# Designing a minibinder against a transcobalamin-like C-terminal domain

The target is the transcobalamin-like C-terminal domain-containing protein from *Loigolactobacillus*.

Target sequence: MQKLVKITTIFTLSVGLLGASAQPVAAAKAKTVKAQITLTVDHKKVSTKKVTTTSKQTLMKVMKQHYQIKEDNGMITAINGHKQNTKAQKYWLYKINGKDATKGAAATYLKNNDKVSFTLNASK

Starting binder, the first baseline: GDAAEFVSRMRSALERLRKYIDSPRLSPEDRAFAREVFKDLSDEGLKGFSYSALVRLEAIVERVQ

Predicted starting complex, target first:
Amino acid sequence: MQKLVKITTIFTLSVGLLGASAQPVAAAKAKTVKAQITLTVDHKKVSTKKVTTTSKQTLMKVMKQHYQIKEDNGMITAINGHKQNTKAQKYWLYKINGKDATKGAAATYLKNNDKVSFTLNASK
Amino acid sequence: GDAAEFVSRMRSALERLRKYIDSPRLSPEDRAFAREVFKDLSDEGLKGFSYSALVRLEAIVERVQ
Repeated sequence: MQKLVKITTIFTLSVGLLGASAQPVAAAKAKTVKAQITLTVDHKKVSTKKVTTTSKQTLMKVMKQHYQIKEDNGMITAINGHKQNTKAQKYWLYKINGKDATKGAAATYLKNNDKVSFTLNASK
Repeated sequence: GDAAEFVSRMRSALERLRKYIDSPRLSPEDRAFAREVFKDLSDEGLKGFSYSALVRLEAIVERVQ
């Protein structure tokens, strides 16, 4: 956080000096992103959707636009009424392109042709 | 709530894993994953990780204890 505060201050001063040209960053268009989202509940695929979004929208926002999402402080706890159960060690986990995602959906942005897989299974 | 439980488990797993980060019992793949998480921790905080990360970290800790 402290590093971001310093970087933010530097950018703020630079933007202030280039007020007429601050638009180049804001004028950079969000790129169109096409991705596929698959939901699997208890080893059964229950949804596959092709979605169109932009490079500037988080995966969480995309999920909220296409599914009924419940969250707890940025963490998905239910999708389309399928609730996780932490006592039974049953979680909504997700992968992007076959690899476990380390960051939460609210900190994740999609790239064109990403395949996102959300799975609700008991982990043990 | 679920988020509070997640944060508690992430903290516990990371604290335990820090003790083993240089241990020969930790496979190269598991060490690389753990180092990636520690690298991202300063920017993301504990809530910025996925349940996929938590489950994998806890499995690593179980293997090396």

The structures described here, and every statement about how well a design binds, come from computation; nothing has been measured at the bench.

## Helix 3 and its neighbour on helix 2

The first round makes the substitution p.Glu62Asn, near the far end of the binder's helix 3. It is expected to leave affinity about where it was, so the baseline stands. In the baseline, Glu62 forms a salt bridge with the target's Lys124. Asn62 carries no charge and makes no lasting contact with the target. Lys124 is the last residue of the target chain shown, and a charge pair at such an end may contribute little, which would fit the result.

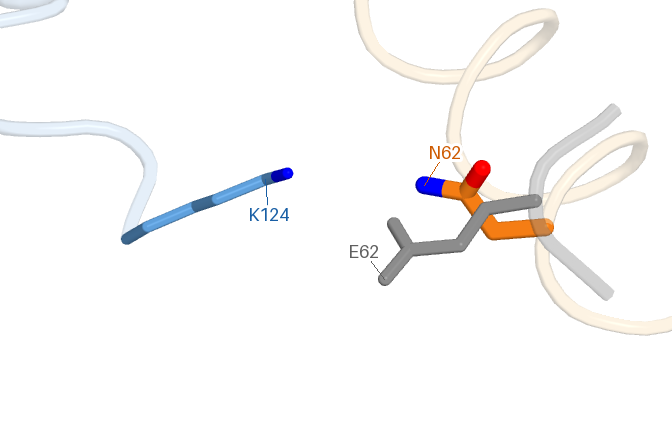
Close-up of p.Glu62Asn, with the old side chain in gray, the new one in orange and the target's Lys124 in blue. The close-ups each come from a single predicted structure, whose polar contacts are dashed; some don't hold up in repeat predictions, and the text doesn't count them.

The next round turns to the start of helix 3 with p.Tyr51Ala. Affinity is predicted to stay much the same, and the baseline is kept. Tyr51 lies against the target's Met75, Gln84 and Tyr91 and hydrogen-bonds to Gln84. Ala51 gives up all of this for slight contact with Met75, Trp92 and Leu93. Losing a large aromatic side chain would ordinarily look costly, and the contacts do not explain why the model is so tolerant here.

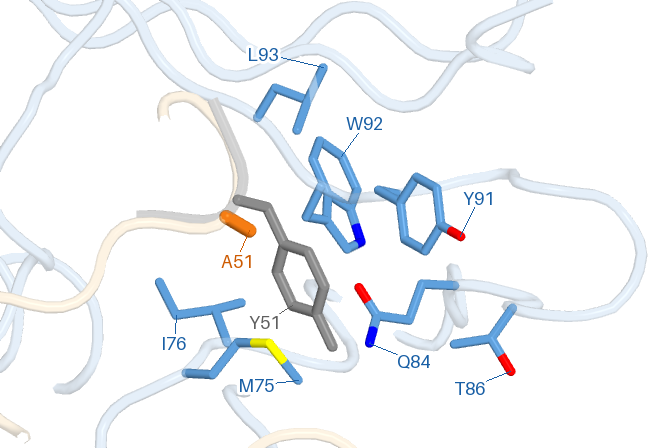
Close-up of p.Tyr51Ala, with the target's Met75, Ile76, Gln84, Thr86, Tyr91, Trp92 and Leu93.

On helix 2, the substitution p.Ala34Leu puts a larger nonpolar side chain in place of a small one. No real change in affinity is expected, and the baseline again remains. Neither Ala34 nor Leu34 has a lasting contact with the target. The added bulk therefore has no evident partner across the interface, which is consistent with the flat outcome.

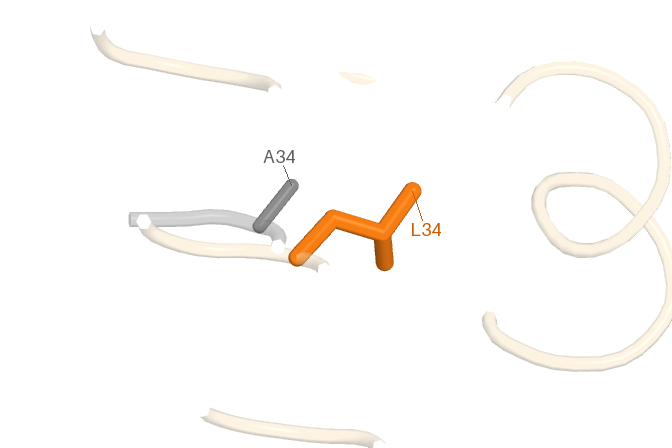
Close-up of p.Ala34Leu, where no target residue is close enough to be drawn.

Back at the start of helix 3, beside Tyr51, the round tests p.Ser52Thr. This substitution is expected to enhance affinity, and it becomes part of the new baseline. Ser52 hydrogen-bonds through its side chain to the backbone of the target's Tyr94 and sits against Asp100. Thr52 keeps both interactions and also rests against Leu93. Threonine retains serine's hydroxyl and adds a methyl group, so the likely benefit is extra nonpolar contact at no cost to the hydrogen bond.

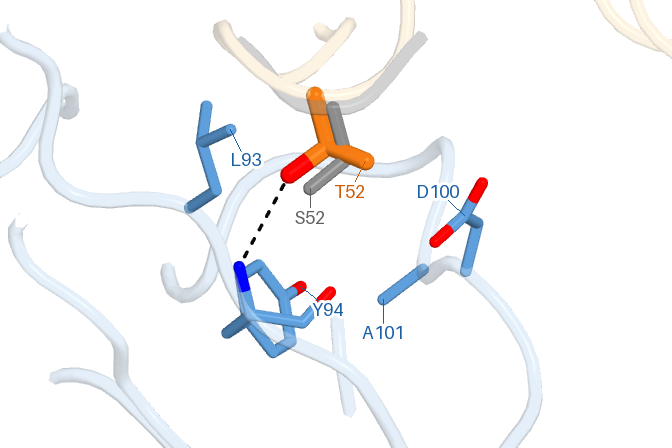
Close-up of p.Ser52Thr, with the target's Leu93, Tyr94, Asp100 and Ala101.

## The first turns of helix 1 and helix 2

At the beginning of helix 1, the substitution is p.Ala3Glu. Its predicted affinity is on a par with the baseline, which does not change. Ala3 touches the target's Asn73 and hydrogen-bonds to Asp72 through its own backbone. Glu3 loses that backbone bond, but its longer side chain hydrogen-bonds to Asn73 and reaches Met75. Elsewhere, the binder's Glu36 gains a salt bridge with Lys99 and contact with Thr102, while Asp40 gains a hydrogen bond to Thr102. One possible reading is that these gains are offset by placing a charged side chain beside nonpolar Met75.

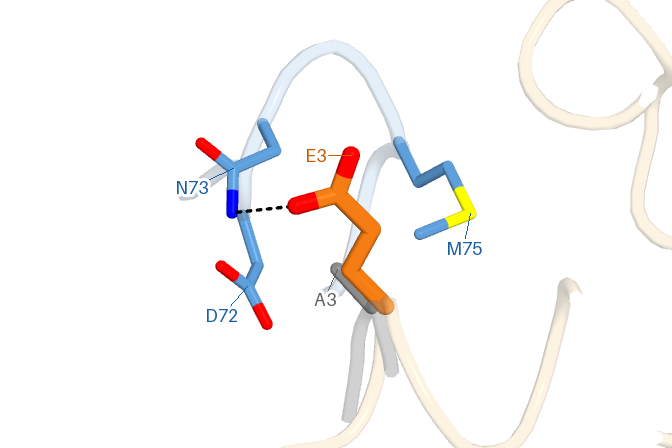
Close-up of p.Ala3Glu, with the target's Asp72, Asn73 and Met75.

The following round makes p.Phe33Tyr, near the start of helix 2. It is expected to enhance affinity and is carried forward alongside Thr52. Phe33 lies against Thr102 in the target loop. Tyr33 covers more of that loop, touching Asp100, Ala101 and Thr102, and its side chain hydrogen-bonds to the backbone of Ala101. Nearby, Glu36 and Val37 come to rest on Thr102 and Asp40 hydrogen-bonds to it, although Ala3 loses its backbone bond to Asp72. Tyrosine keeps the aromatic ring and adds a hydroxyl, which probably suits a loop offering both surface and exposed backbone.

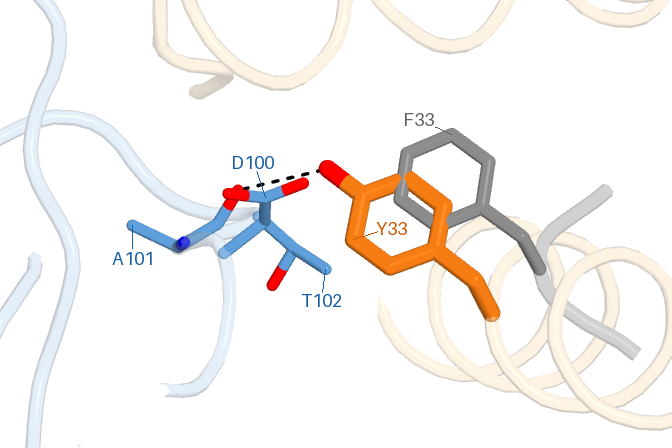
Close-up of p.Phe33Tyr, with the target's Asp100, Ala101 and Thr102.

## The loop leading into helix 3

In the loop before helix 3, the substitution p.Phe49Leu replaces an aromatic side chain with a smaller aliphatic one. The change is expected to reduce affinity, and the baseline is retained. Phe49 sits firmly against Thr102, whereas Leu49 has only light contact with Met75, Thr102, Lys103 and Gly104. Asp40 also loses its hydrogen bond to Thr102 and its contact with Lys103, and Glu44 no longer rests on Lys103. Leucine is nonpolar too, so the smaller size and the missing ring are the likelier problem.

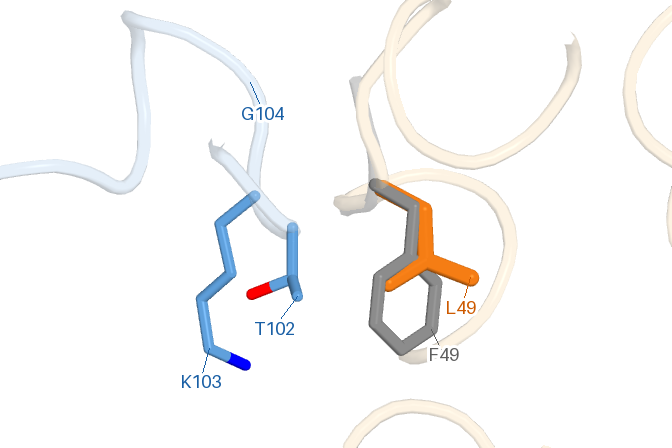
Close-up of p.Phe49Leu, with the target's Thr102, Lys103 and Gly104.

The same position is then given a long, positively charged side chain, p.Phe49Arg. This is expected to reduce affinity greatly, and the baseline stays as it was. Arg49 hydrogen-bonds to the backbone of Thr102 but loses the packing that Phe49 had there. Around it, Tyr33 loses contact with Ala101, Val37 with Thr102, and Asp40 its hydrogen bond to Thr102. A single new polar contact seems unable to replace a nonpolar ring, and the added positive charge lies close to the target's Lys103.

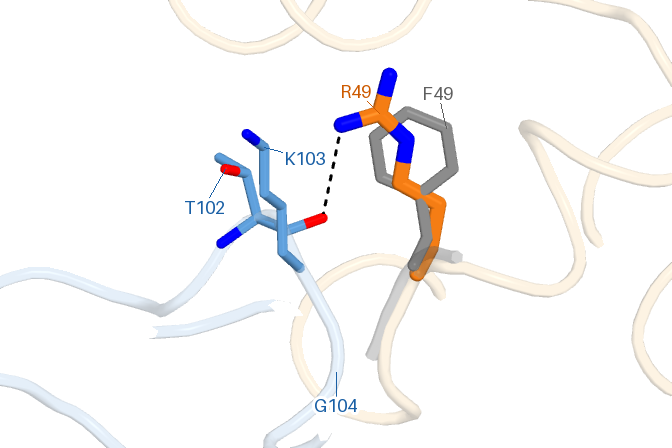
Close-up of p.Phe49Arg, with the target's Thr102, Lys103 and Gly104.

One residue earlier, the round introduces p.Gly48Tyr. Affinity is expected to fall, so this substitution is not kept. Gly48 forms a backbone-to-backbone hydrogen bond with the target's Gly104. Tyr48 preserves it and adds contact with Ala107, but the neighbouring Phe49 loses its hold on Thr102. The likely lesson is that a bulky side chain here gains less than it disturbs.

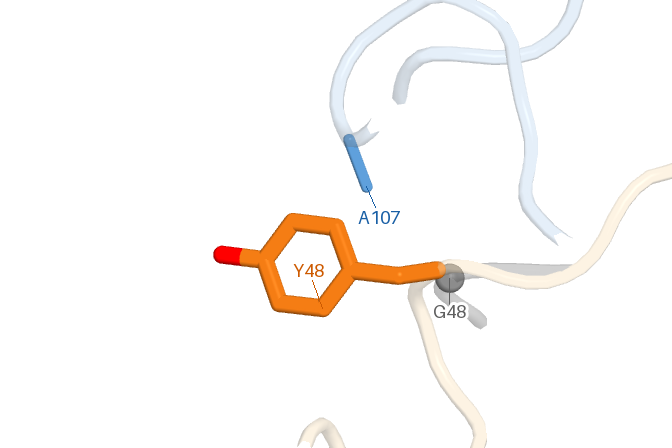
Close-up of p.Gly48Tyr, with the old binder laid onto the new pose and the target's Ala107 drawn.

## Helix 1, the loop and helix 2 revisited

Position 3 on helix 1 is tried again, this time as p.Ala3Lys. The predicted affinity hardly differs from the baseline, which is left alone. Ala3 now touches only Asn73. Lys3 touches Asn73 and Met75, and its side chain hydrogen-bonds to the backbone of Asn73. As with Glu3, greater reach comes with a charge, and the charge may cancel what the reach provides.

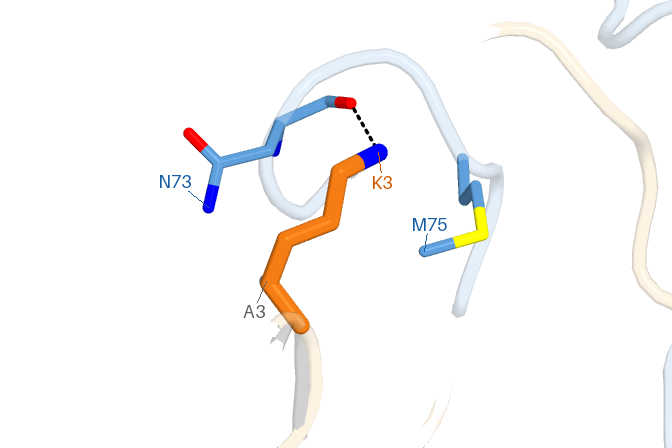
Close-up of p.Ala3Lys, with the target's Asn73 and Met75.

The next substitution at this position is p.Ala3Met. It is expected to enhance affinity, and Met3 joins Tyr33 and Thr52 in the baseline. Met3 lies against the same two residues as Lys3, Asn73 and Met75, without the hydrogen bond. A long side chain with no charge appears to be the better match for Met75.

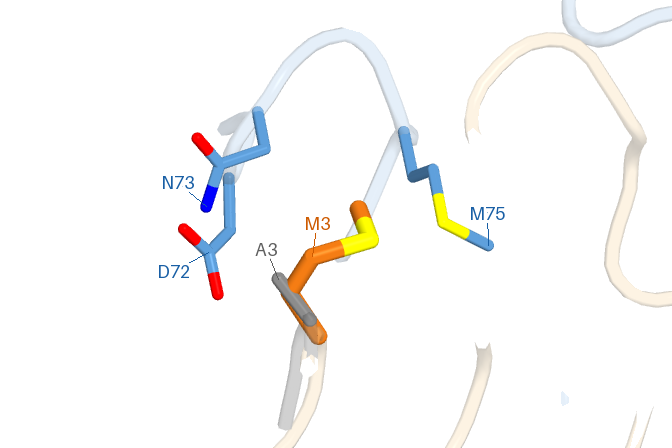
Close-up of p.Ala3Met, with the target's Asp72, Asn73 and Met75.

In the loop, the round makes p.Gly48Lys. A large reduction in affinity is expected, and the baseline is unchanged. Like Tyr48, Lys48 keeps the backbone bond to Gly104 and touches Ala107. The surroundings rearrange: Tyr33 exchanges its bond to the Ala101 backbone for one to Thr102 and leaves Asp100, while Glu36 loses Thr102. Phe49 gains contact with Lys103, and Ser50 gains a hydrogen bond to the backbone of Ala101. Besides its bulk, Lys48 brings a positive charge near Lys103, which may be why it is predicted to fare worse than Tyr48.

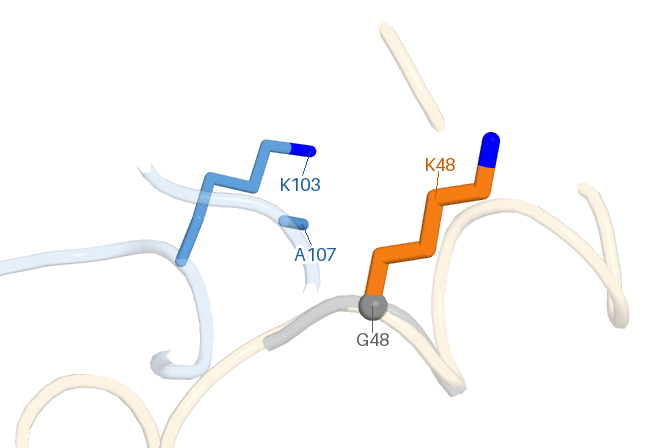
Close-up of p.Gly48Lys, with the target's Lys103 and Ala107.

On helix 2, p.Asp40Thr exchanges an acidic side chain for a neutral one. It is expected to reduce affinity, and Asp40 is retained. Asp40 hydrogen-bonds to Thr102 and lies against Lys103; Thr40 only rests on Thr102. Val37 also loses Thr102, although Ser50 gains a bond to the Ala101 backbone. Removing a negative charge beside Lys103 is a plausible cause.

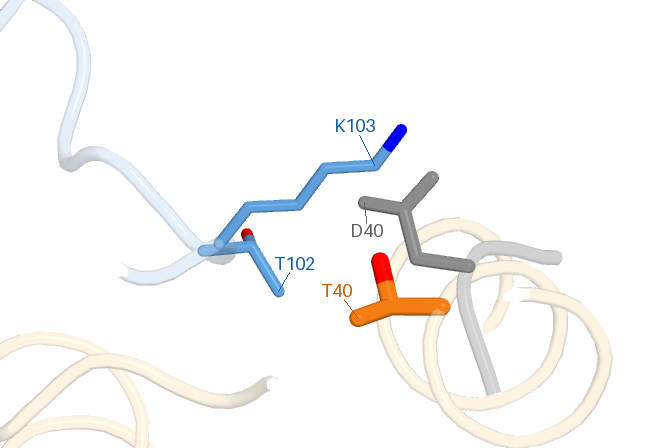
Close-up of p.Asp40Thr, with the target's Thr102 and Lys103.

## The first loop and the outer face of helix 1

In the loop between helices 1 and 2, the substitution is p.Leu26Ile, a change of shape with almost no change in size or polarity. It is expected to enhance affinity, and Ile26 enters the baseline. Neither side chain has a lasting contact with the target, yet the whole binder shifts. Met10 and Leu14 now meet the target's Phe11, and Glu44 moves its packing from Lys103 to Ala107. Ser50 loses its hydrogen bonds to Thr102. The new contacts with Phe11 may help, but nothing at position 26 itself explains the result.

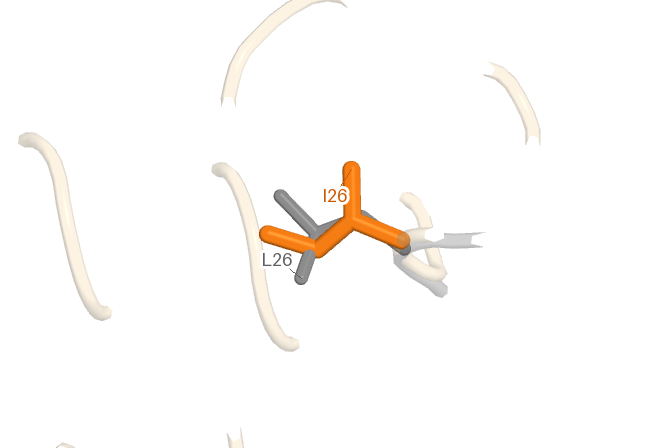
Close-up of p.Leu26Ile, with the old binder laid onto the new pose and no target residue close enough to be drawn.

At the tip of helix 1, the round tests p.Asp2Pro. Affinity is expected to drop, and the baseline holds. Asp2 touches Thr86 and hydrogen-bonds to it, whereas Pro2 has only faint contact with Asp72. The binder shifts again: Met10 and Leu14 leave Phe11, Glu44 returns from Ala107 to Lys103, and Ser50 regains its bonds to Thr102. Proline's nonpolar side chain cannot replace the hydrogen bond to Thr86, though the shift makes it hard to say how much that matters.

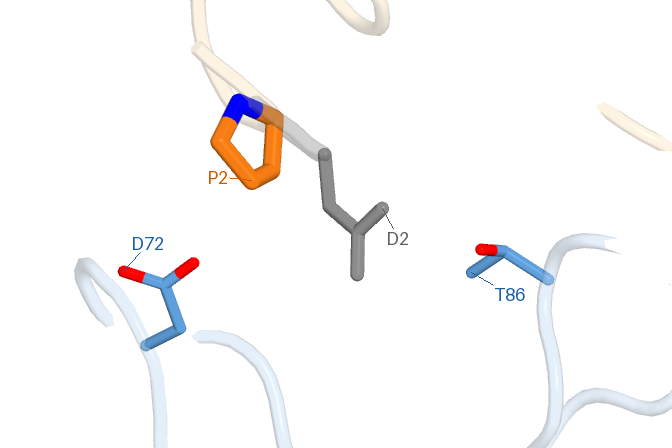
Close-up of p.Asp2Pro, with the target's Asp72 and Thr86.

Further along helix 1, p.Phe6Met replaces an aromatic ring with a flexible chain. This is expected to reduce affinity, and Phe6 stays. Phe6 lies against Met75; Met6 does too, and also reaches Thr86. Tyr51 gains a hydrogen bond to Gln84, but the binder shifts and Met10 and Leu14 lose Phe11. The ring may suit Met75 better than a flexible chain does, although the shift could equally account for the decline.

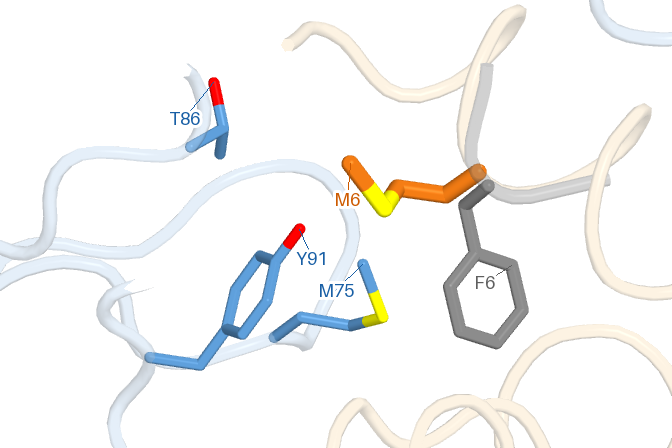
Close-up of p.Phe6Met, with the target's Met75, Thr86 and Tyr91.

## The assembled interface

The best design overall is the baseline left standing, p.Ala3Met/p.Leu26Ile/p.Phe33Tyr/p.Ser52Thr. It is predicted to bind far more strongly than the starting binder, and its modelled interface is a confident one.

Final binder: GDMAEFVSRMRSALERLRKYIDSPRISPEDRAYAREVFKDLSDEGLKGFSYTALVRLEAIVERVQ

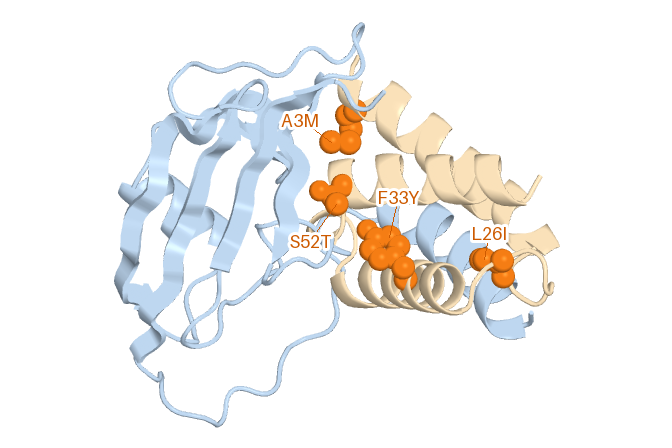
The whole final complex, with the target in pale blue, the binder in pale orange and the side chains that differ from the start as orange spheres.

## What this target wants from a binder

The predictions favor a binder that grips the target loop from Asp100 to Ala107 with a mix of surface and polarity. Position 33 does best with an aromatic ring bearing a hydroxyl, and position 52 with a small side chain offering both a hydroxyl and a methyl group. Position 49 calls for a large aromatic; a smaller aliphatic is predicted to be worse and a positive charge much worse. Position 48 is best left as glycine, and position 40 as an acid facing Lys103.

Along helix 1, position 3 favors a long, uncharged side chain against Met75, since charged ones of similar reach bring no predicted gain. Asp2 and Phe6 are also worth keeping, with less certainty about why, because replacing either one shifts the whole binder. The benefit of Ile26 is likewise predicted but unexplained.

Positions 34, 51 and 62 tolerate the changes tried, so a visible contact is no guarantee of predicted importance. Above all, the predictions advise against adding positive charge in the binder loop near Lys103, or bulk at position 48.